Side-chain changes in a minibinder against a RidA family protein

The target, a RidA family protein from Paraburkholderia: MEQSMRYSALGSLTSPKTKQRDNNPTIRPKLRWLMMSGNAHLLSSKRISTSIEEQSENVWRSTIDALEKAGMTVHDIVKVTQYLKLEEHIPLYSAIRDKYLEGAMPASTLLVVPHLDPSSRLVDVEIIAAKDDLEFSTKQ

The starting binder, 63 residues long: QILIEYLETEGDTTEERFAEFRAAWAETREGKRALIMNDTLSDEEFEAFAREVFDLAMRKLAQ

The site centres on an exposed target strand running from Leu31 to Asn39. The binder lays its own strand alongside it, with Leu3, Glu5, Leu7 and Thr9 making backbone hydrogen bonds to the target's Ser37, Met35, Trp33 and Leu31, respectively. Two binder helices cover the adjoining hydrophobic surface, which includes the target's Trp33, Met35, Val78 and Ile128. Nearby, the target's Arg28 and Lys30 form salt bridges with acidic binder residues.

Every structure and outcome here is a computed prediction, and none comes from an assay. Each candidate is made from, and compared with, the best design so far, called the template.

The first candidate changes Glu5 to Trp in the binder's strand, and it scores about level with the template. Both residues make the backbone hydrogen bond to the target's Met35. The indole also rests against that methionine and the binder shifts, but the added contact brings no evident benefit, so Glu5 stays.

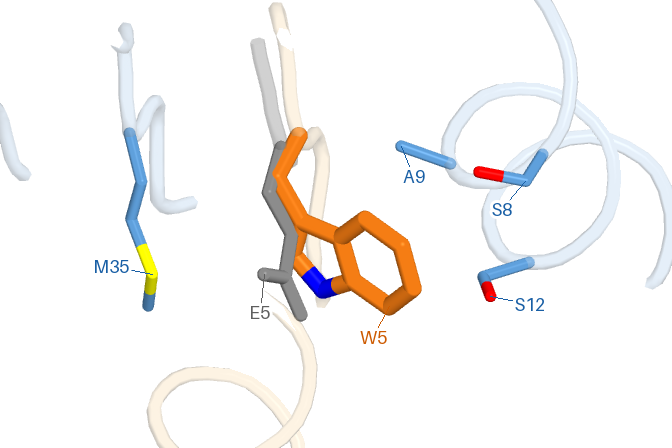
Glu5 to Trp, with the old side chain in gray, the new one in orange, and the target's Ser8, Ala9, Ser12 and Met35 in blue. Only one of the repeated predictions is pictured each time, with dashes for its possible hydrogen bonds; some don't hold up in repeat predictions, and the text doesn't count them.

Next come Thr9 to Phe, Glu10 to Tyr and Val53 to Met, which together are predicted to weaken binding. In the template, strand residue Thr9 touches and hydrogen-bonds to the target's Trp33, loop residue Glu10 pairs with the target's Lys30, and Val53 in the second helix meets the target's Ile128. The candidate cannot be placed reliably on the target. Lost polar contacts or added bulk could be responsible, but no single mutation can be blamed.

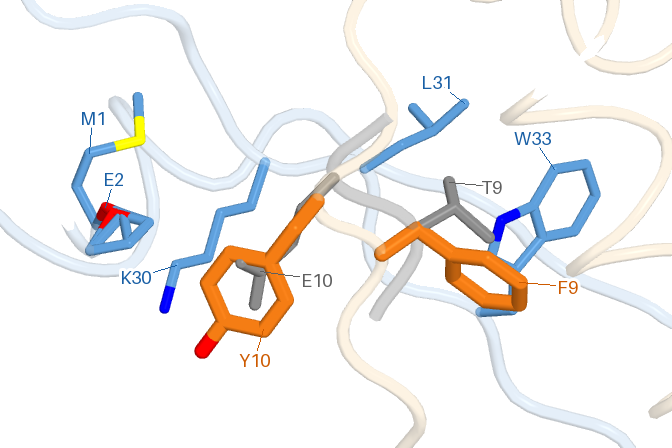
Glu10 to Tyr and Thr9 to Phe, overlaid on the template's pose, near the target's Lys30, Leu31 and Trp33.

With Thr9 to Ile alone, the design is expected to be a weaker binder. Its placement is again uncertain. Isoleucine keeps threonine's branched shape, which suits a strand, but lacks the hydroxyl. Phenylalanine lacks it too, so both results fit the inference that the hydrogen bond to the target's Trp33 matters.

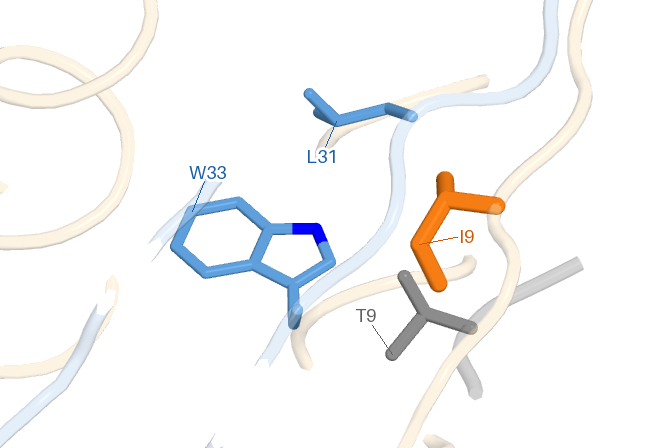
Thr9 to Ile beside the target's Leu31 and Trp33.

Changing Glu10 to Trp leaves predicted binding about the same. This loop position gives up its salt bridge with the target's Lys30 and lies against the target's Arg28 instead. The binder moves, and its Lys60 gains contact with the target's Ile77 and Val78. Gains and losses may cancel, and the template is kept.

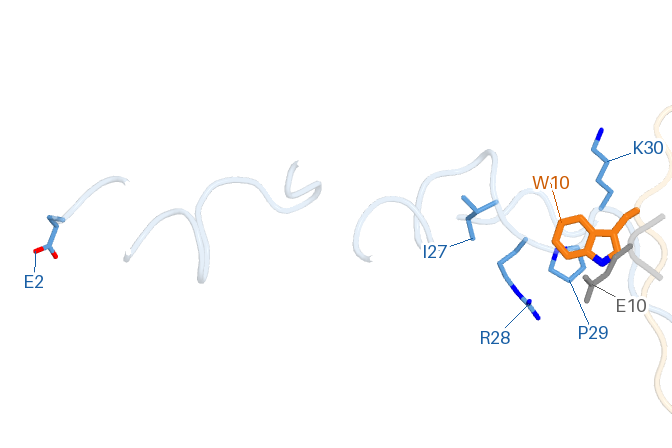
Glu10 to Trp with the target's Ile27, Arg28, Pro29 and Lys30.

A candidate combining Glu5 to Asp, Leu7 to Val and Phe54 to Gln scores far below the template. Leu7 on the binder's strand and Phe54 on its second helix both press against the target's Trp33 beforehand, and no dependable arrangement emerges afterwards. Shortening one and making the other polar plausibly uncovers that ring, though aspartate is also a poor strand former and the effects cannot be separated.

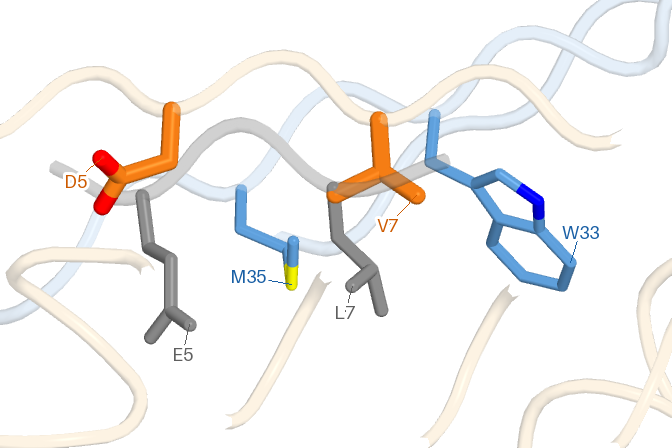
Leu7 to Val and Glu5 to Asp next to the target's Trp33 and Met35.

Thr28 to Phe, in the binder's first helix, is predicted to strengthen binding greatly. The threonine has no consistent partner, whereas the phenyl ring reaches the target's Met35, Met36, Ser37 and Glu126, probably filling space the small residue leaves empty. The binder also resettles: its Gln1 makes a backbone hydrogen bond with the target's Asn39, extending the strand pairing, while its Ile2 and Lys32 meet the target's Gly38 and Ser37, respectively. This candidate becomes the template.

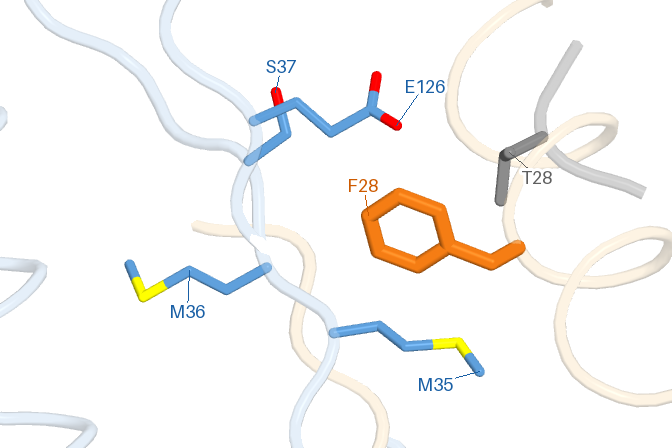
Thr28 to Phe among the target's Met35, Met36, Ser37 and Glu126.

When the mutation is Gly11 to Asn, in the loop after the binder's strand, the modelled interface deteriorates sharply. Glycine only grazes the target's Ile27, and asparagine holds no lasting contact. The binder shifts, so its Leu35 gains a backbone hydrogen bond to the target's Asp117 and its Ile36 meets the target's Tyr83, but its first three residues lose their contacts with the target's Ser37 to Asn39. Glycine may permit a turn that keeps the strands aligned.

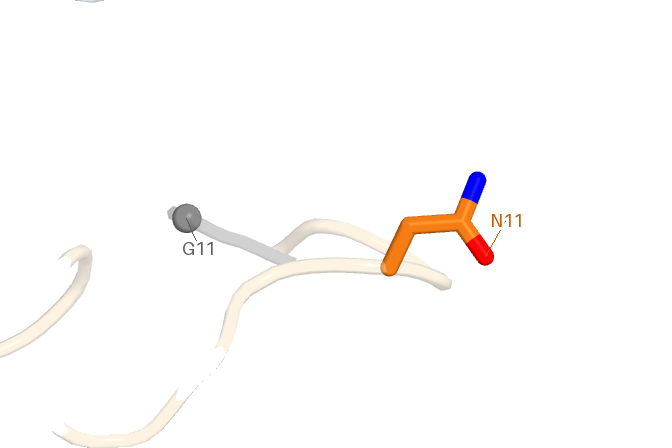
Gly11 to Asn, with the old binder overlaid on the new pose and no target residue close enough to draw.

Glu27 to Val, in the first helix, makes little difference to predicted binding. Neither side chain engages the target consistently, which probably explains the tolerance. The binder's Arg17 picks up a contact with the target's Leu31, but the mutation is not carried forward.

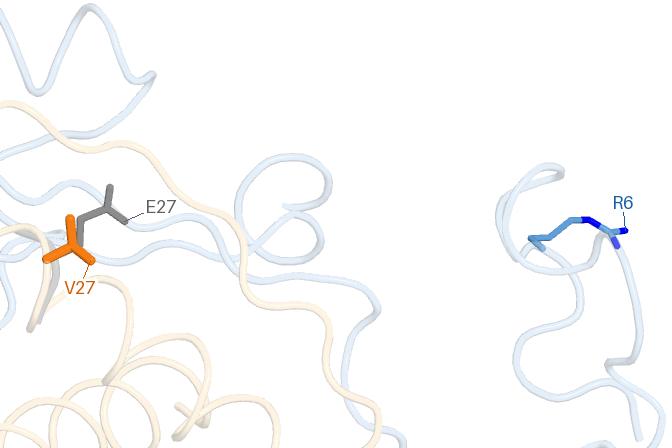
Glu27 to Val and the target's Arg6.

The candidate with Phe49 to Arg is expected to be a much weaker binder. In the template, this ring on the second helix lies against the target's Lys79. The candidate has no trustworthy placement, so the reason is an inference: an aromatic face suits lysine's hydrocarbon stem, whereas arginine would put one positive charge beside another.

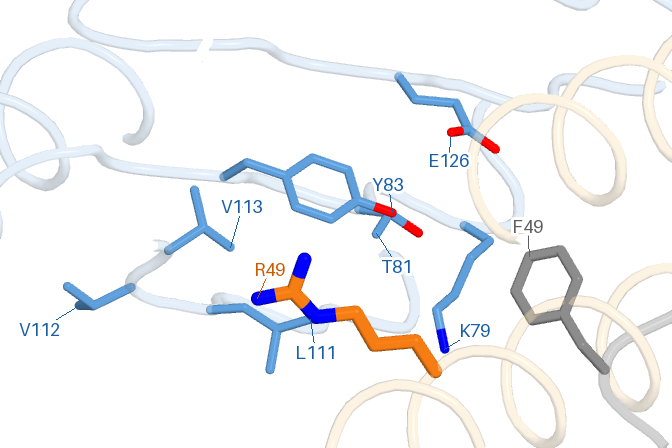
Phe49 to Arg, overlaid on the template's pose, near the target's Lys79, Thr81, Tyr83 and Glu126.

Further along that helix, Leu56 to Val scores below the template. Leucine only brushes the target's Val78 and Ala107, and valine makes fuller contact with the former. However, the binder shifts and its Phe49 leaves the target's Lys79. That loss, or valine's poorer fit to a helix, may outweigh the local gain.

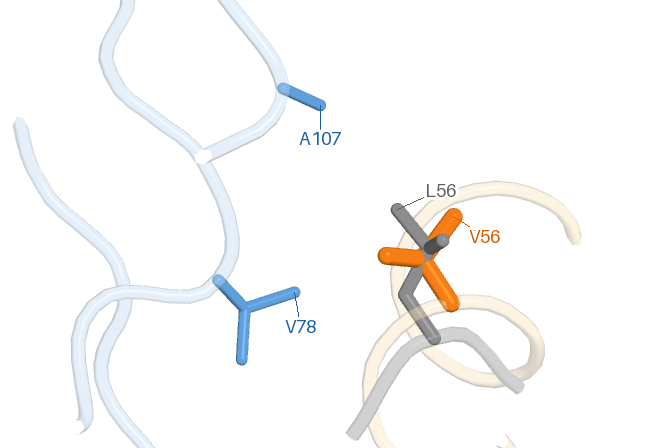
Leu56 to Val beside the target's Val78 and Ala107.

With Ile36 to Gly, in the loop between the binder's helices, the modelled interface improves markedly. Isoleucine rests on the target's Arg121, while glycine just skims the target's Asp117. As the binder repositions, its Ile4 gains the target's Met36 and its Met37 gains the target's Ser37. Some contacts go: binder Arg17 with the backbone of target Arg28, binder Phe28 with target Glu126, and the salt bridge from binder Lys32 to target Asp124. A smaller, more flexible loop residue perhaps lets its neighbours seat better, and this becomes the template.

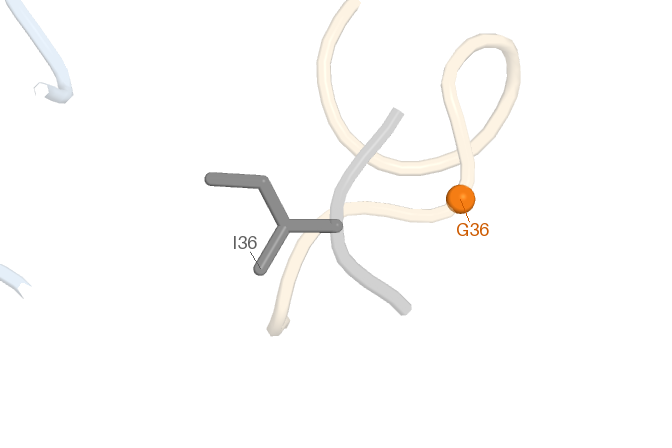
Ile36 to Gly, with the old binder overlaid on the new pose and no target residue within drawing range.

Asp12 to Gly, Trp25 to Leu and Asn38 to Pro are together predicted to strengthen binding. In the binder's first loop, Gly12 gives up a salt bridge to the target's Arg28. In the first helix, Leu25 keeps the target's Met35 but no longer reaches its Glu126 or Ile128. Between the helices, Pro38 trades the target's Leu116 for its Tyr83 and Asp124.

Elsewhere, binder Phe28 regains target Glu126, and binder Glu8 moves from target Lys30 to Arg32. Binder Thr9 and Leu61 lose their packing against target Trp33 and Ala130, respectively. Proline often sits well against an aromatic ring and may steady the loop, but the credit belongs to the set, and all three mutations enter the template.

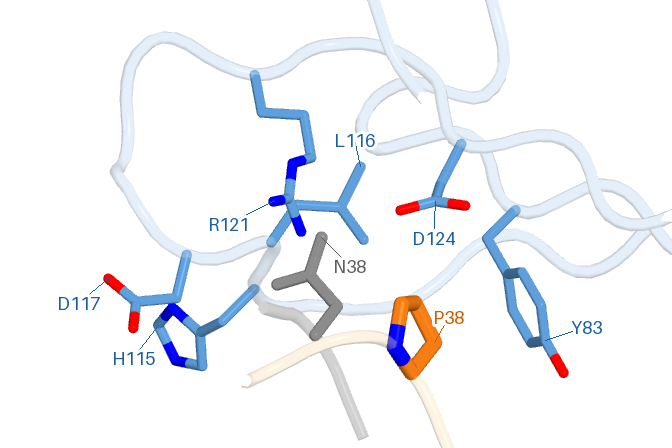
Asn38 to Pro with the target's Tyr83, Leu116, Arg121 and Asp124.

Back on the strand, Glu5 to Phe scores about the same as the template. The backbone bond to the target's Met35 persists, the ring touches the target's Met5 and Met35, and binder Pro38 adds target Leu116. As with tryptophan earlier, extra aromatic contact here seems to add little, and Glu5 remains.

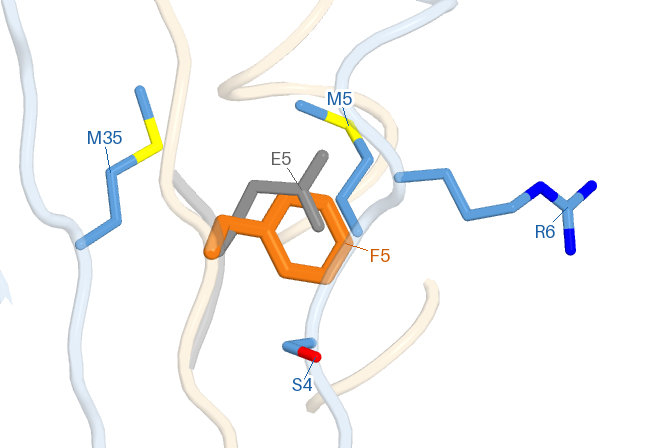
Glu5 to Phe near the target's Ser4, Met5, Arg6 and Met35.

Leu25 to Gly leaves the modelled interface about as good as before. Contact with the target's Met35 dwindles, while the binder's Phe21 gains the target's Ile128 and may compensate. A large side chain appears dispensable here in this template, though Leu25 is retained.

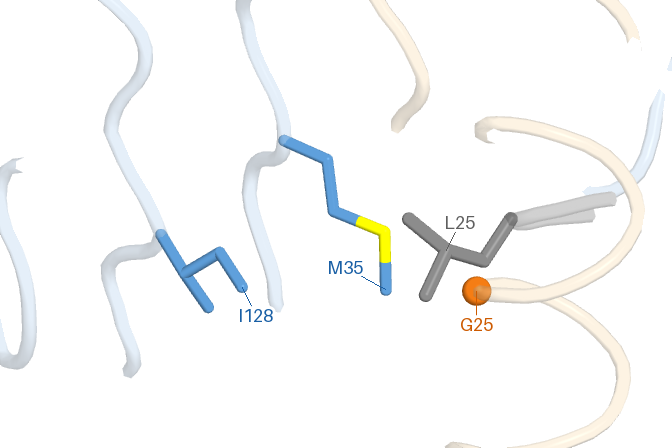
Leu25 to Gly beside the target's Met35 and Ile128.

The combination of Glu10 to Asp, Arg17 to Ala and Met37 to Val is predicted to weaken binding. The shorter Asp10 loses the salt bridge to the target's Lys30. Ala17, in the first helix, removes a like-charge approach to the target's Arg28, but also a hydrogen bond to its Pro29 backbone and contact with its Leu31. In the loop, binder Val37 leaves target Ser37 and binder Pro38 leaves target Tyr83. Binder Gln1 gains target Leu43, apparently too little to offset these losses, whose separate costs are unknown.

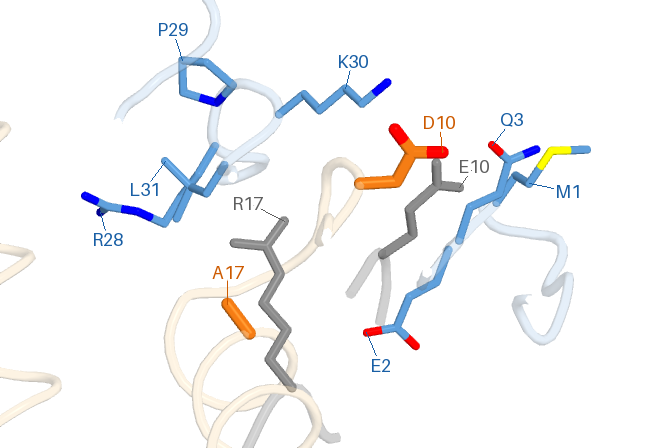
Glu10 to Asp and Arg17 to Ala with the target's Arg28, Pro29, Lys30 and Leu31.

Glu27 to Asp is expected to bind about as well as the template. A glancing contact with the target's Arg6 disappears, while binder Lys32 and Pro38 gain packing against target Glu126 and Leu116, respectively. As valine suggests too, this helix position seems peripheral, and the template is unchanged.

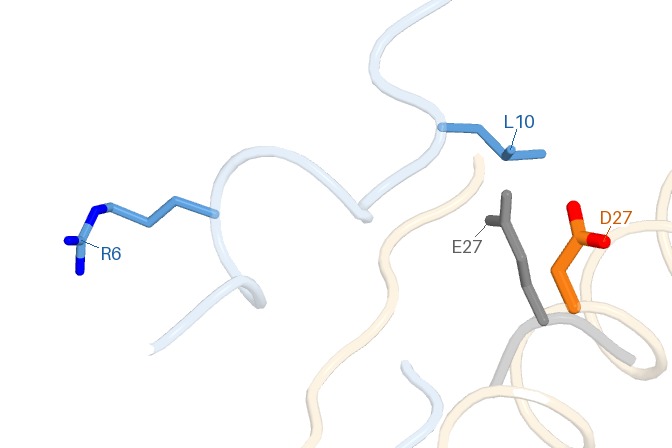
Glu27 to Asp near the target's Arg6 and Leu10.

The best design of the series carries Asp12 to Gly, Trp25 to Leu, Thr28 to Phe, Ile36 to Gly and Asn38 to Pro. It scores far above the start, and its interface is predicted with confidence.

Its sequence: QILIEYLETEGGTTEERFAEFRAALAEFREGKRALGMPDTLSDEEFEAFAREVFDLAMRKLAQ

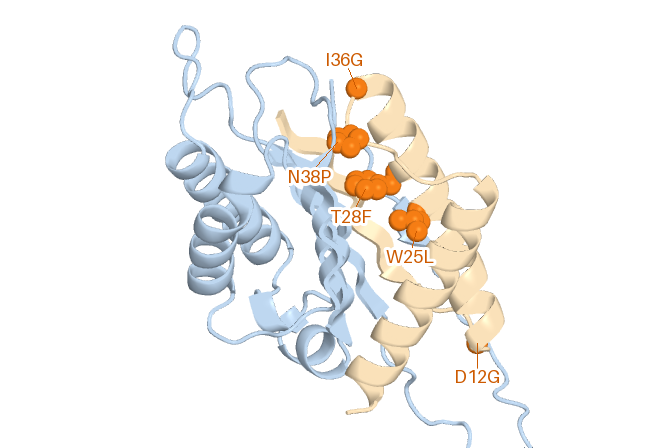
The whole final complex, with the target in pale blue, the binder in pale orange and the side chains that differ from the start as orange spheres.

The predictions favor a binder whose first nine residues pair along the target's strand from Leu31 to Asn39, with threonine at position 9 to hydrogen-bond to the target's Trp33. They favor hydrophobic cover around that tryptophan, supplied here by binder Leu7, Phe21, Phe54, Ala57 and Met58. Phenylalanine suits binder position 28, against the target's Met35 to Ser37, and position 49, against the target's Lys79. In the binder's loops, glycine is preferred at 11 and 36, while Gly12, Pro38 and the helical Leu25 are supported only as a group.

The predictions argue against removing the hydroxyl at binder position 9, or placing asparagine at 11, arginine at 49 or valine at 56. They also disfavor trimming positions 5, 7 and 54 together, or 10, 17 and 37 together. Aromatic rings at 5 or 10 and the substitutions tried at 27 offer no expected advantage, so an added contact is best judged by what happens to the rest of the modelled interface.